Interviewer: What surface does this nanobody cover on its target, an HTH araC/xylS-type domain-containing protein from Alphaproteobacteria? Here are the sequences.

Target: MVAYNFQAQFAPDVESGRKRQTIRRDGKRRHARPGEAVQLYTGMRTKGCRQLGTGICTTSTYCAIREDGITLGNHPKVNIAEFARADGFRDFDHMKQWFRETHGLPFTGRLIAWEPQSS

Starting binder: QVQLQESGGGLVQAGGSLRLSCAASGSIRDFLVVGWYRQAPGKEREFVAGINVFGYTRYADSVKGRFTISRDNDTVYLQMNSLKPEDTAVYYCAADSTLFTFRREDMDYWGQGTQVTVSS

Co-folded model of the target and the binder:
Amino acid sequence: MVAYNFQAQFAPDVESGRKRQTIRRDGKRRHARPGEAVQLYTGMRTKGCRQLGTGICTTSTYCAIREDGITLGNHPKVNIAEFARADGFRDFDHMKQWFRETHGLPFTGRLIAWEPQSS
Amino acid sequence: QVQLQESGGGLVQAGGSLRLSCAASGSIRDFLVVGWYRQAPGKEREFVAGINVFGYTRYADSVKGRFTISRDNDTVYLQMNSLKPEDTAVYYCAADSTLFTFRREDMDYWGQGTQVTVSS
């Protein structure tokens, strides 16, 4: 079981089930594997910590965000606009700017996707 | 425009086997997920099995151990063993290019369906 924290701006979409994926940097904490339970939170380091829901991981694969596009494992095509919306952004320009400002580009890490369990 | 086509349905006796196939007019590999759903008369369409582009599979509890979903470059298959009369339904292939879930409501592409009838 792996827990993921979400910024307040993404929390409504995660709670509603519109956002079912996140893109995270690889680090000391391991990421969920397919079939593994995920727990979804906002405000994890605060008194406002709240569970947004739970899910079962369906995908955990390499992901890179670049100025010119998105790499997703070895998948040959990525619908960039739809991918950005699935991740909680208006479009790819919005996603690209957010990643540029927050982490820098190119960003490399992992896509974690889940099927919601609790609505 | 992408079209999905099921094949392999038919009439079989209980305990028998069938293999369903789902092909796309383009490439089945362009989808993030492909699933099989079934609908018996008067019932809602229900999830049977799914596979994603990276090989993760999921099964409804009612078919675990009896059904196997698999794929090659061009086709997704559903091998159905130890068939029971309650498996009788129209079986639909569905796919999505956007989300990594198997929820019926999230599937954008559907085939026409193939009838599977299991006689006792």
């Amino acid at each position: 079981m792996v827990a993921y924290n979400f910024q307040a701006q993404f929390a409504p979409d995660v709670e509603s089930g519109r956002k079912r994926q996140t893109i995270r940097r690889d680090g000391k904490r391991r990421h969920a594997r397919p079939g593994e339970a995920v727990q979804l939170y906002t405000g994890m380091r605060t008194k406002g910590c709240r569970q947004l829901g739970t899910g079962i991981c369906t995908t955990s694969t390499y992901c890179a965000i670049r100025e010119d596009g998105i790499t997703l494992g070895n998948h040959p095509k990525v619908n960039i606009a739809e991918f950005a919306r699935a991740d909680g952004f208006r479009d790819f320009d919005h996603m690209k700017q957010w990643f540029r400002e927050t982490h820098g580009l190119p960003f490399t890490g992992r896509l974690i996707a889940w099927e919601p369990q609790s609505s | 425009q992408v079209q999905l086509q099921e094949s392999g349905g038919g009439l079989v006796q209980a305990g028998g086997s069938l293999r369903l196939s789902c092909a796309a007019s383009g490439s089945i590999r362009d989808f993030l997920v492909v699933g099989w759903y079934r609908q018996a008369p008067g019932k809602e369409r229900e999830f049977v099995a799914g596979i994603n582009v990276f090989g993760y599979t999921r099964y409804a509890d009612s078919v675990k151990g009896r059904f196997t979903i698999s794929r090659d470059n061009d086709t997704v298959y559903l091998q159905m063993n130890s068939l029971k009369p309650e498996d009788t339904a129209v079986y639909y292939c569905a796919a999505d290019s956007t989300l990594f879930t198997f929820r019926r409501e999230d599937m954008d592409y559907w085939g026409q369906g193939t009838q599977v009838t299991v006689s006792s």

Designer: It covers a patch of strands and loops, with a helix at one edge. The binder's CDR1 and CDR2 lie around the target's H75 and T59, while CDR3 reaches across to L72, A113, E115 and R20. Numbering runs sequentially along each chain, without an antibody scheme. All structures and binding effects here are computed, and only experiments could confirm them.

Interviewer: What happens with V to S at position 53, in the binder's CDR2?

Designer: That mutation is predicted to be helpful. Valine only rests against the target's H75, whereas serine hydrogen-bonds to it. A small hydroxyl seems to suit the polar histidine ring, and S53 enters the working design.

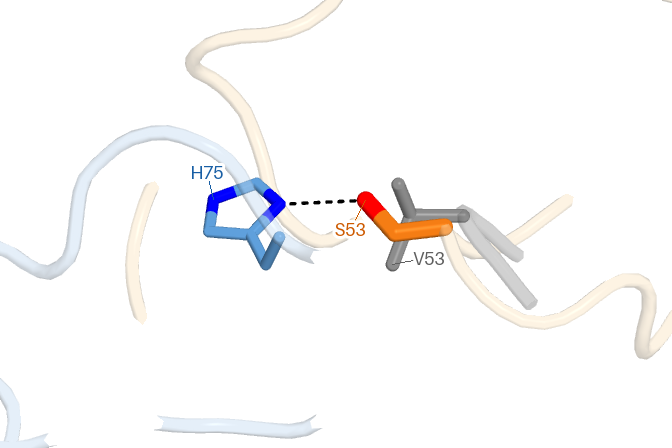
V to S at position 53 beside target H75, with the old side chain gray, the new one orange and target residues blue. Throughout, dashed lines are the polar contacts of just the one model drawn; the description keeps to bonds found in a majority of the models.

Interviewer: And L to H at position 32, L to F at 99 and F to L at 100?

Designer: Together they are predicted to be harmful. In CDR1, H32 keeps the target's H75 but loses L72. In CDR3, F99 gains contact with the target's R20 and A86, but L100 loses L72, L111 and a backbone hydrogen bond to T58. The thinner hydrophobic packing may outweigh the gain, so the variant is dropped.

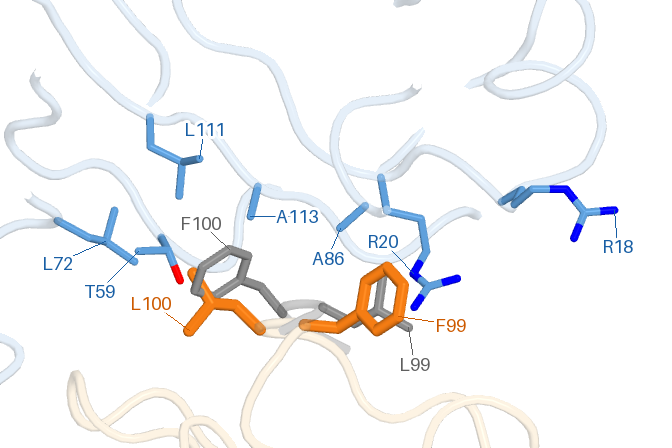
F to L at position 100 and L to F at 99, near target R20, T59, L72 and A113.

Interviewer: What about Y to M at position 56, T to R at 101 and R to Y at 103?

Designer: The prediction is very harmful, and no reliable pose emerges. Previously Y56 touched the target's T58, T101 touched R20 and E115, and R103 lay against R20. An arginine at 101 might be repelled by R20, but the three effects can't be separated.

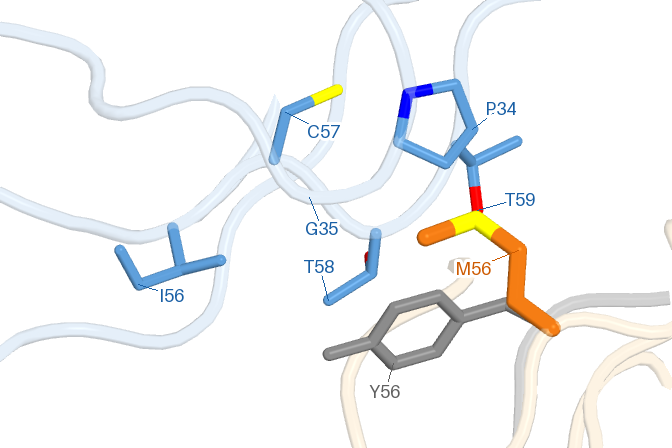
Y to M at position 56, laid onto the earlier pose, near target P34, G35 and T58.

Interviewer: How does the binder take L to Y at position 32 with L to W at 99?

Designer: This pair is predicted to be very helpful. Y32 keeps the leucine's partners, target L72 and H75, and W99 lies against the target's R20, which leucine only grazed. The binder's Y56 also reaches G35, and its R103 reaches E115. Broad rings probably cover more surface, and tryptophan generally pairs well with arginine. Both mutations join the working design, with the credit shared.

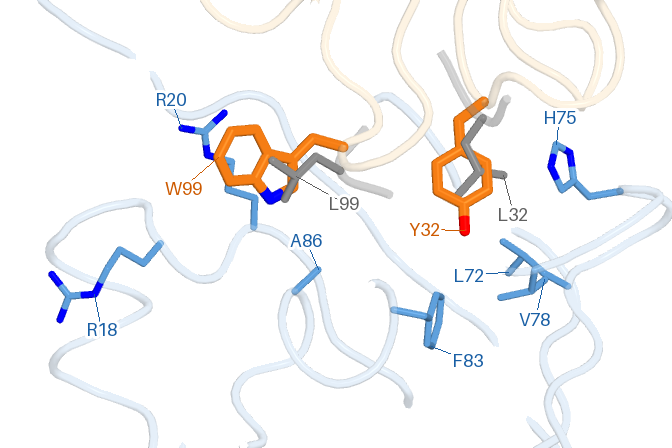
L to Y at position 32 and L to W at 99, near target R20, L72 and H75.

Interviewer: Then S to I at position 53 and Y to F at 56?

Designer: They come out as very harmful in the prediction. I53 still touches the target's H75 but cannot hydrogen-bond to it. F56 keeps the tyrosine's contacts with P34, G35 and T58, while the binder's F102 loses its backbone bond to E115. This fits a preference for serine at 53, though both mutations remove a hydroxyl.

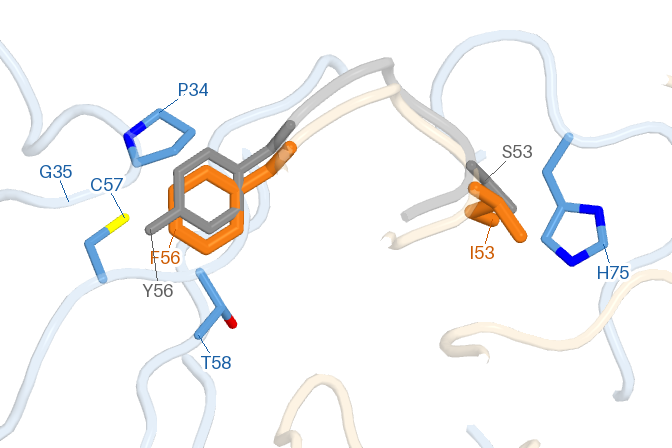
Y to F at position 56 and S to I at 53, near target P34, T58 and H75.

Interviewer: Suppose we take R to Q at position 29, F to I at 100 and T to K at 101.

Designer: That is predicted to be very harmful, leaving the binder's placement uncertain. R29 only brushed the target's H75 loop, and T101 touched E115, but F100 contacted T58, T59, L72, L111 and A113. Losing that ring is a plausible cause, though it isn't isolated here.

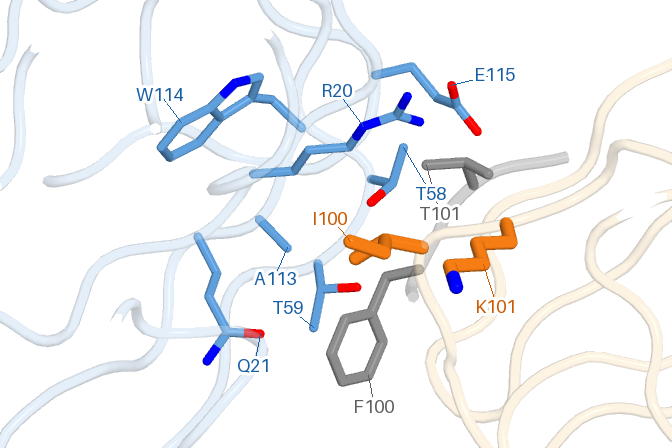
F to I at position 100 and T to K at 101, near target T58, A113 and E115.

Interviewer: What does F to W at position 100 do alone?

Designer: It is predicted to be very harmful. Of the phenylalanine's target partners, tryptophan keeps only A113, and the backbone bond to T58 disappears. The larger ring apparently cannot settle into the same hydrophobic space.

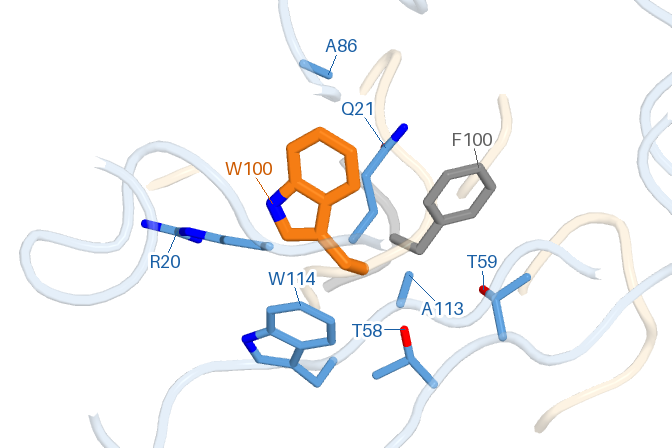
F to W at position 100, near target T58, T59 and A113.

Interviewer: And S to G at position 97 with D to M at 106, both in CDR3?

Designer: The predicted effect is very harmful. Position 97 skims the target's E82 either way, but uncharged M106 gives up the aspartate's salt bridge with R20 and finds no lasting partner. The binder's Y56 also leaves G35. The lost charge pair may explain it, and glycine could loosen the loop too.

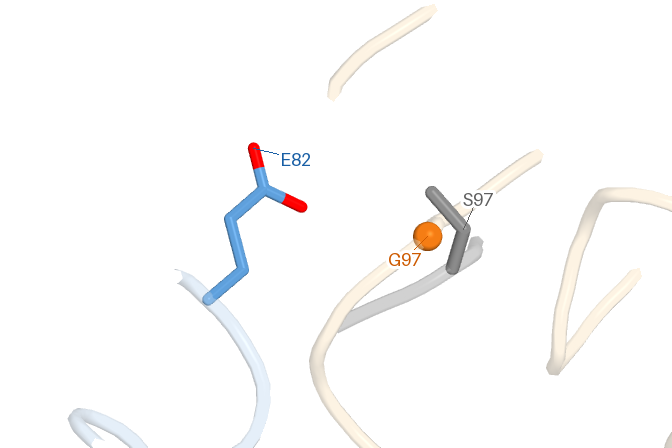
S to G at position 97, near target E82.

Interviewer: How about Y to K at position 32?

Designer: By itself it is predicted to be very harmful, and the complex has no dependable pose. Tyrosine lay against the target's L72 and H75. A flexible, charged lysine is probably a poor substitute for a flat ring there.

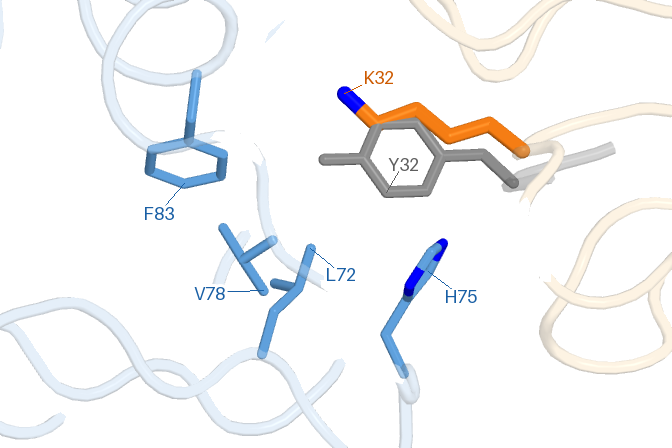
Y to K at position 32, near target L72, H75 and V78.

Interviewer: What comes of Y to F at position 56, F to W at 100 and T to I at 101?

Designer: This variant is predicted to be very harmful. W100 makes only glancing contacts, F56 loses the target's G35, and I101 adds R20. The binder's W99 comes off R20, its D30 loses a backbone bond to H75, and Y32 trades L72 for a bond to the K77 backbone. Tryptophan at 100 was costly alone, and these companions don't rescue it.

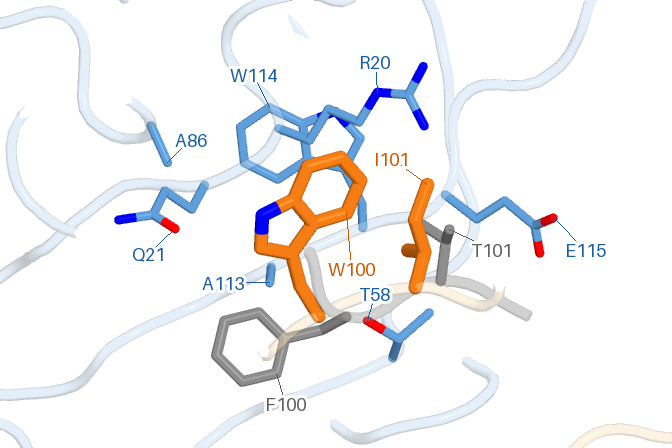
F to W at position 100 and T to I at 101, near target R20, A113 and E115.

Interviewer: And F to W at position 54, in CDR2?

Designer: It is predicted to be harmless, with no real gain or loss. Tryptophan touches the same target residues, T59, T61, L72 and H75, although the binder's N52 loses its hydrogen bond to T59. There seems to be room for either ring. The working design keeps phenylalanine.

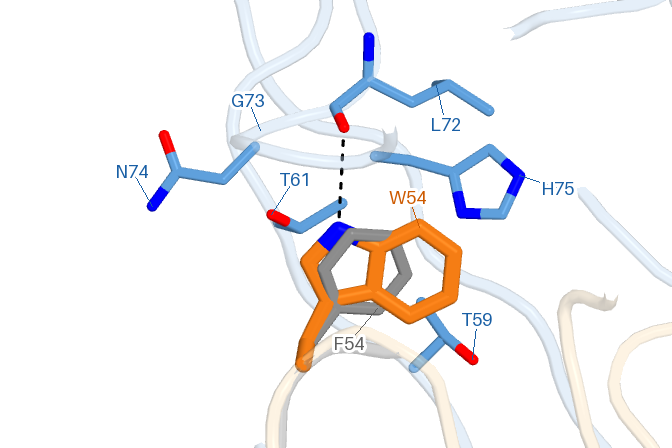
F to W at position 54, near target T59, T61, L72 and H75.

Interviewer: What about Y to F at position 32 with W to R at 99?

Designer: Very harmful, the prediction says. F32 retains the target's L72 and H75, but R99 puts a positive charge beside R20, where the tryptophan lay. The binder's D30 and S53 lose their bonds to H75, while R29 gains one and F100 reaches F83. Repulsion is a likely contributor, though the missing tyrosine hydroxyl may also matter.

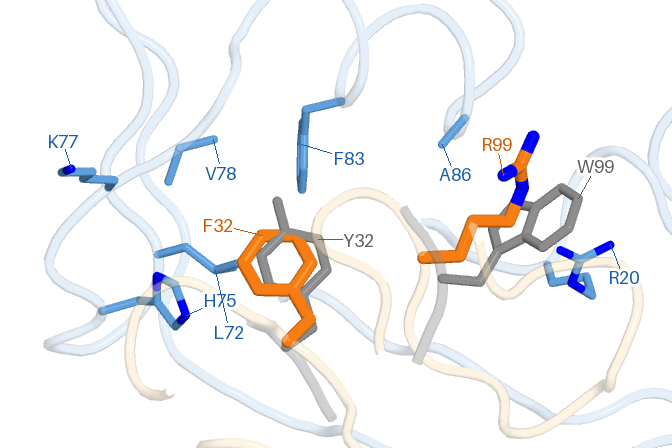
Y to F at position 32 and W to R at 99, near target R20, L72 and H75.

Interviewer: Now take F to W at position 54, S to T at 97 and T to S at 101.

Designer: The combination is predicted to be helpful. W54 now hydrogen-bonds to the target's T61 and the L72 backbone. T97 stays at the fringe of E82, and S101 eases away from E115. The binder's F102 gains T58 and R103 bonds to the P116 backbone, while N52 loses its T59 bond and Y56 leaves T58. Since W54 alone made no difference, the CDR3 mutations probably contribute, perhaps by adjusting the fit. All three enter the working design.

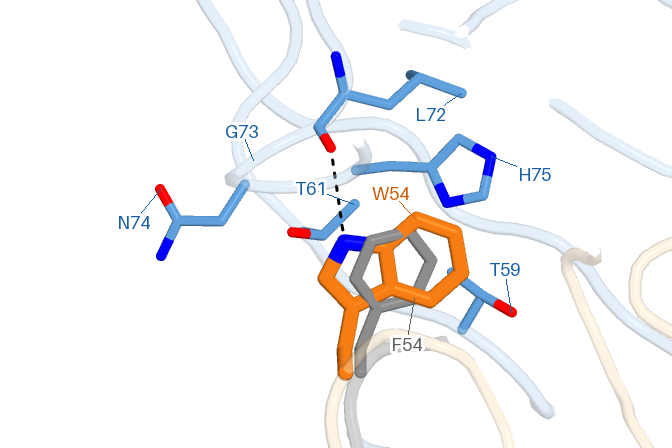
F to W at position 54 in the triple variant, near target T59, T61, L72 and H75.

Interviewer: What follows from F to N at position 102, in CDR3?

Designer: That single mutation is predicted to be very harmful, with no trustworthy pose. F102 rested on the target's T58 and bonded to E115 through its backbone. Asparagine has the same backbone, so the ring presumably provides the packing that holds it in place.

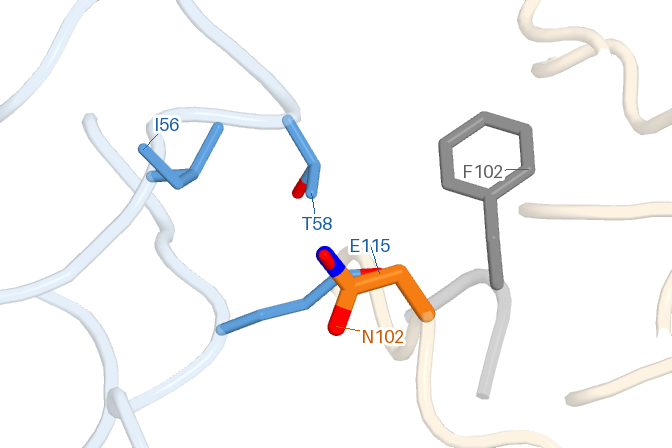
F to N at position 102, laid onto the earlier pose, near target I56, T58 and E115.

Interviewer: And D to T at position 30, W to L at 54 and T to N at 97?

Designer: As a set they are predicted to be very harmful. T30 loses the backbone bond to the target's H75, and L54 loses T59 and both of the tryptophan's hydrogen bonds. N97 remains marginal. The binder's W99 gains A86, but T98, F102 and R103 each lose a contact, so the weakening looks widespread.

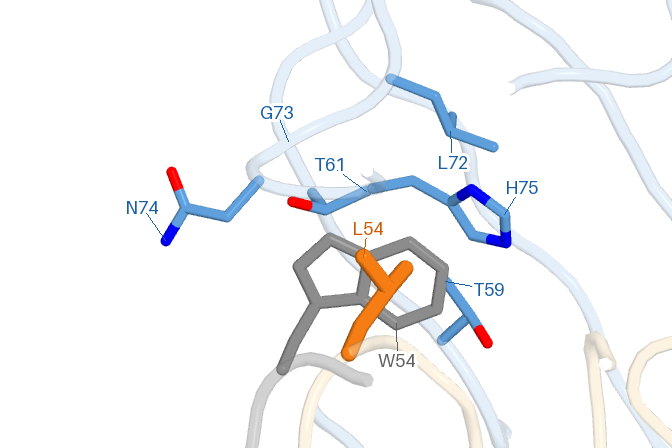
W to L at position 54, near target T59, T61, L72 and H75.

Interviewer: What does F to A at position 100 do?

Designer: It is predicted to be very harmful. Alanine keeps the backbone bond to the target's T58 but loses all packing with T59, L72, F83, L111 and A113. The binder's W54 also loses its T61 bond. This suggests the ring supplies something the backbone bond cannot replace.

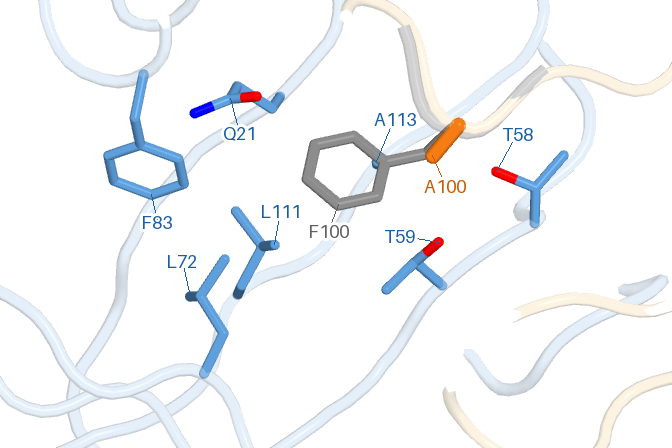
F to A at position 100, near target T59, L72, F83, L111 and A113.

Interviewer: How about W to E at position 54, F to T at 100 and R to N at 103?

Designer: Here the prediction is very harmful, and the binder shifts. E54 still bonds to the target's T61 but leaves H75, T100 hardly reaches anything, and N103 lets go of E115 and P116. The binder's D96 also ends up near the like-charged E82. Short polar side chains apparently cannot cover the same surface.

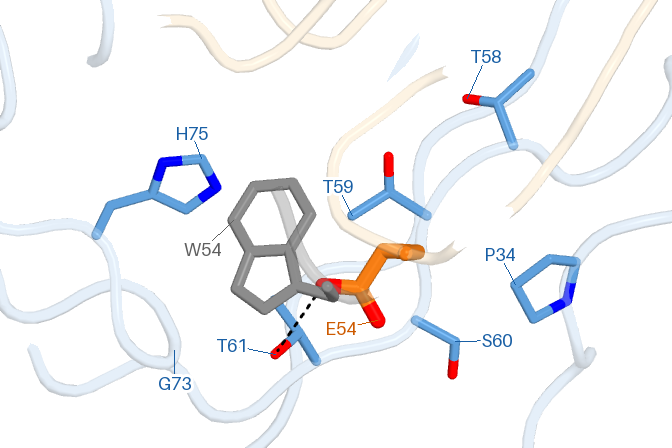
W to E at position 54, near target P34, T59, T61 and H75.

Interviewer: Then R to N at position 58, T to H at 97 and W to Q at 99?

Designer: These are predicted to be very harmful. H97 gains a hydrogen bond to the target's E82, and Q99 gains one to R20. However, N58 in CDR2 loses the salt bridge with E115, and Q99 no longer covers R18. The new bonds seem not to repay the lost charge pair and ring.

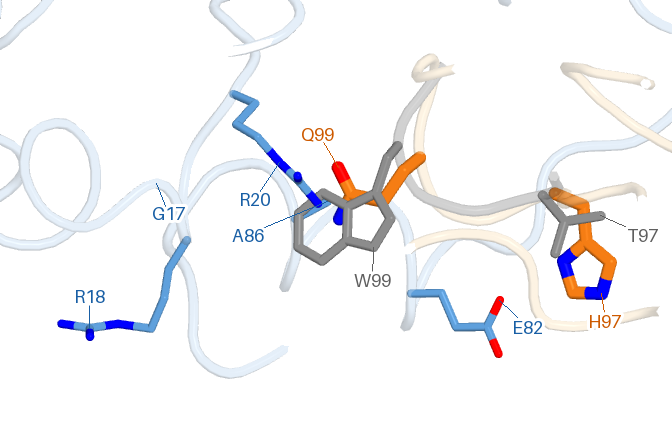
W to Q at position 99 and T to H at 97, near target R18, R20 and E82.

Interviewer: And F to R at position 102 with D to E at 106?

Designer: The pair is predicted to be very harmful, and the pose moves. R102 loses the target's T58 and E115, E106 fails to keep the salt bridge with R20, and the binder's W99 leaves R18 and R20. Replacing F102 was costly alone, so glutamate's extra length may not be to blame.

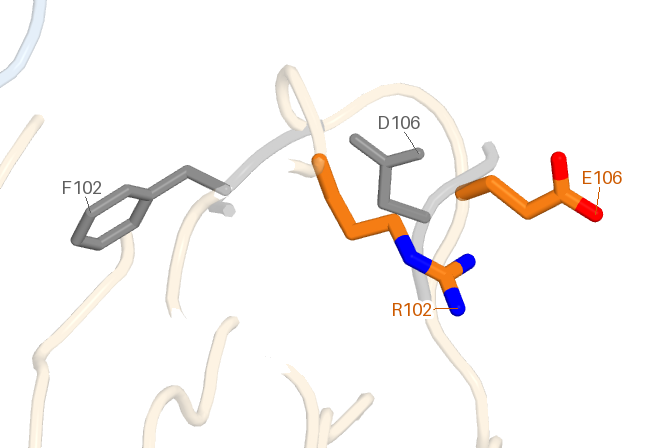
F to R at position 102 and D to E at 106, with the old binder laid onto the new pose and no target residue close enough to draw.

Interviewer: Which design comes out best overall?

Designer: The one carrying Y32, S53, W54, T97, W99 and S101. It is predicted to bind far better than the start, with a confidently modelled interface.

Final binder: QVQLQESGGGLVQAGGSLRLSCAASGSIRDFYVVGWYRQAPGKEREFVAGINSWGYTRYADSVKGRFTISRDNDTVYLQMNSLKPEDTAVYYCAADTTWFSFRREDMDYWGQGTQVTVSS

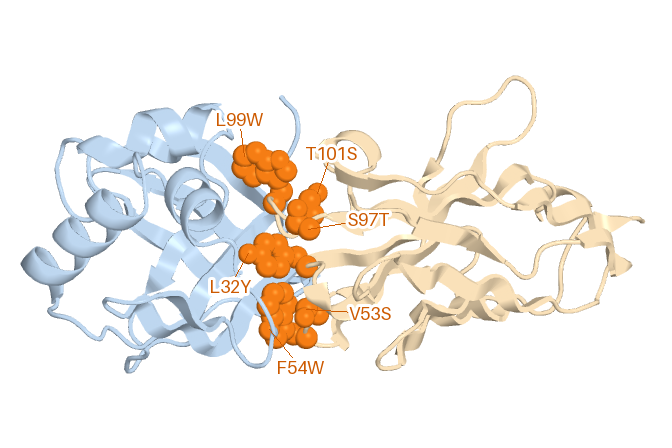
The final complex, with the target pale blue, the binder pale orange and the changed side chains as orange spheres.

Interviewer: So what does this target want from a binder?

Designer: The predictions favor phenylalanine at binder position 100, against the target's L72, F83, L111 and A113, and another at 102, beside T58. Around the target's H75, they favor tyrosine at 32, a small hydrogen-bonding serine at 53 and an aromatic at 54, with tryptophan preferred in company with T97 and S101.

They also favor tryptophan at 99 over the target's R18 and R20, and keeping the salt bridges from binder R58 to E115 and binder D106 to R20, though those positions only change alongside others. They argue against shrinking or enlarging the ring at 100, placing lysine at 32, adding positive charge near R20, and trading aromatic packing for polar contacts.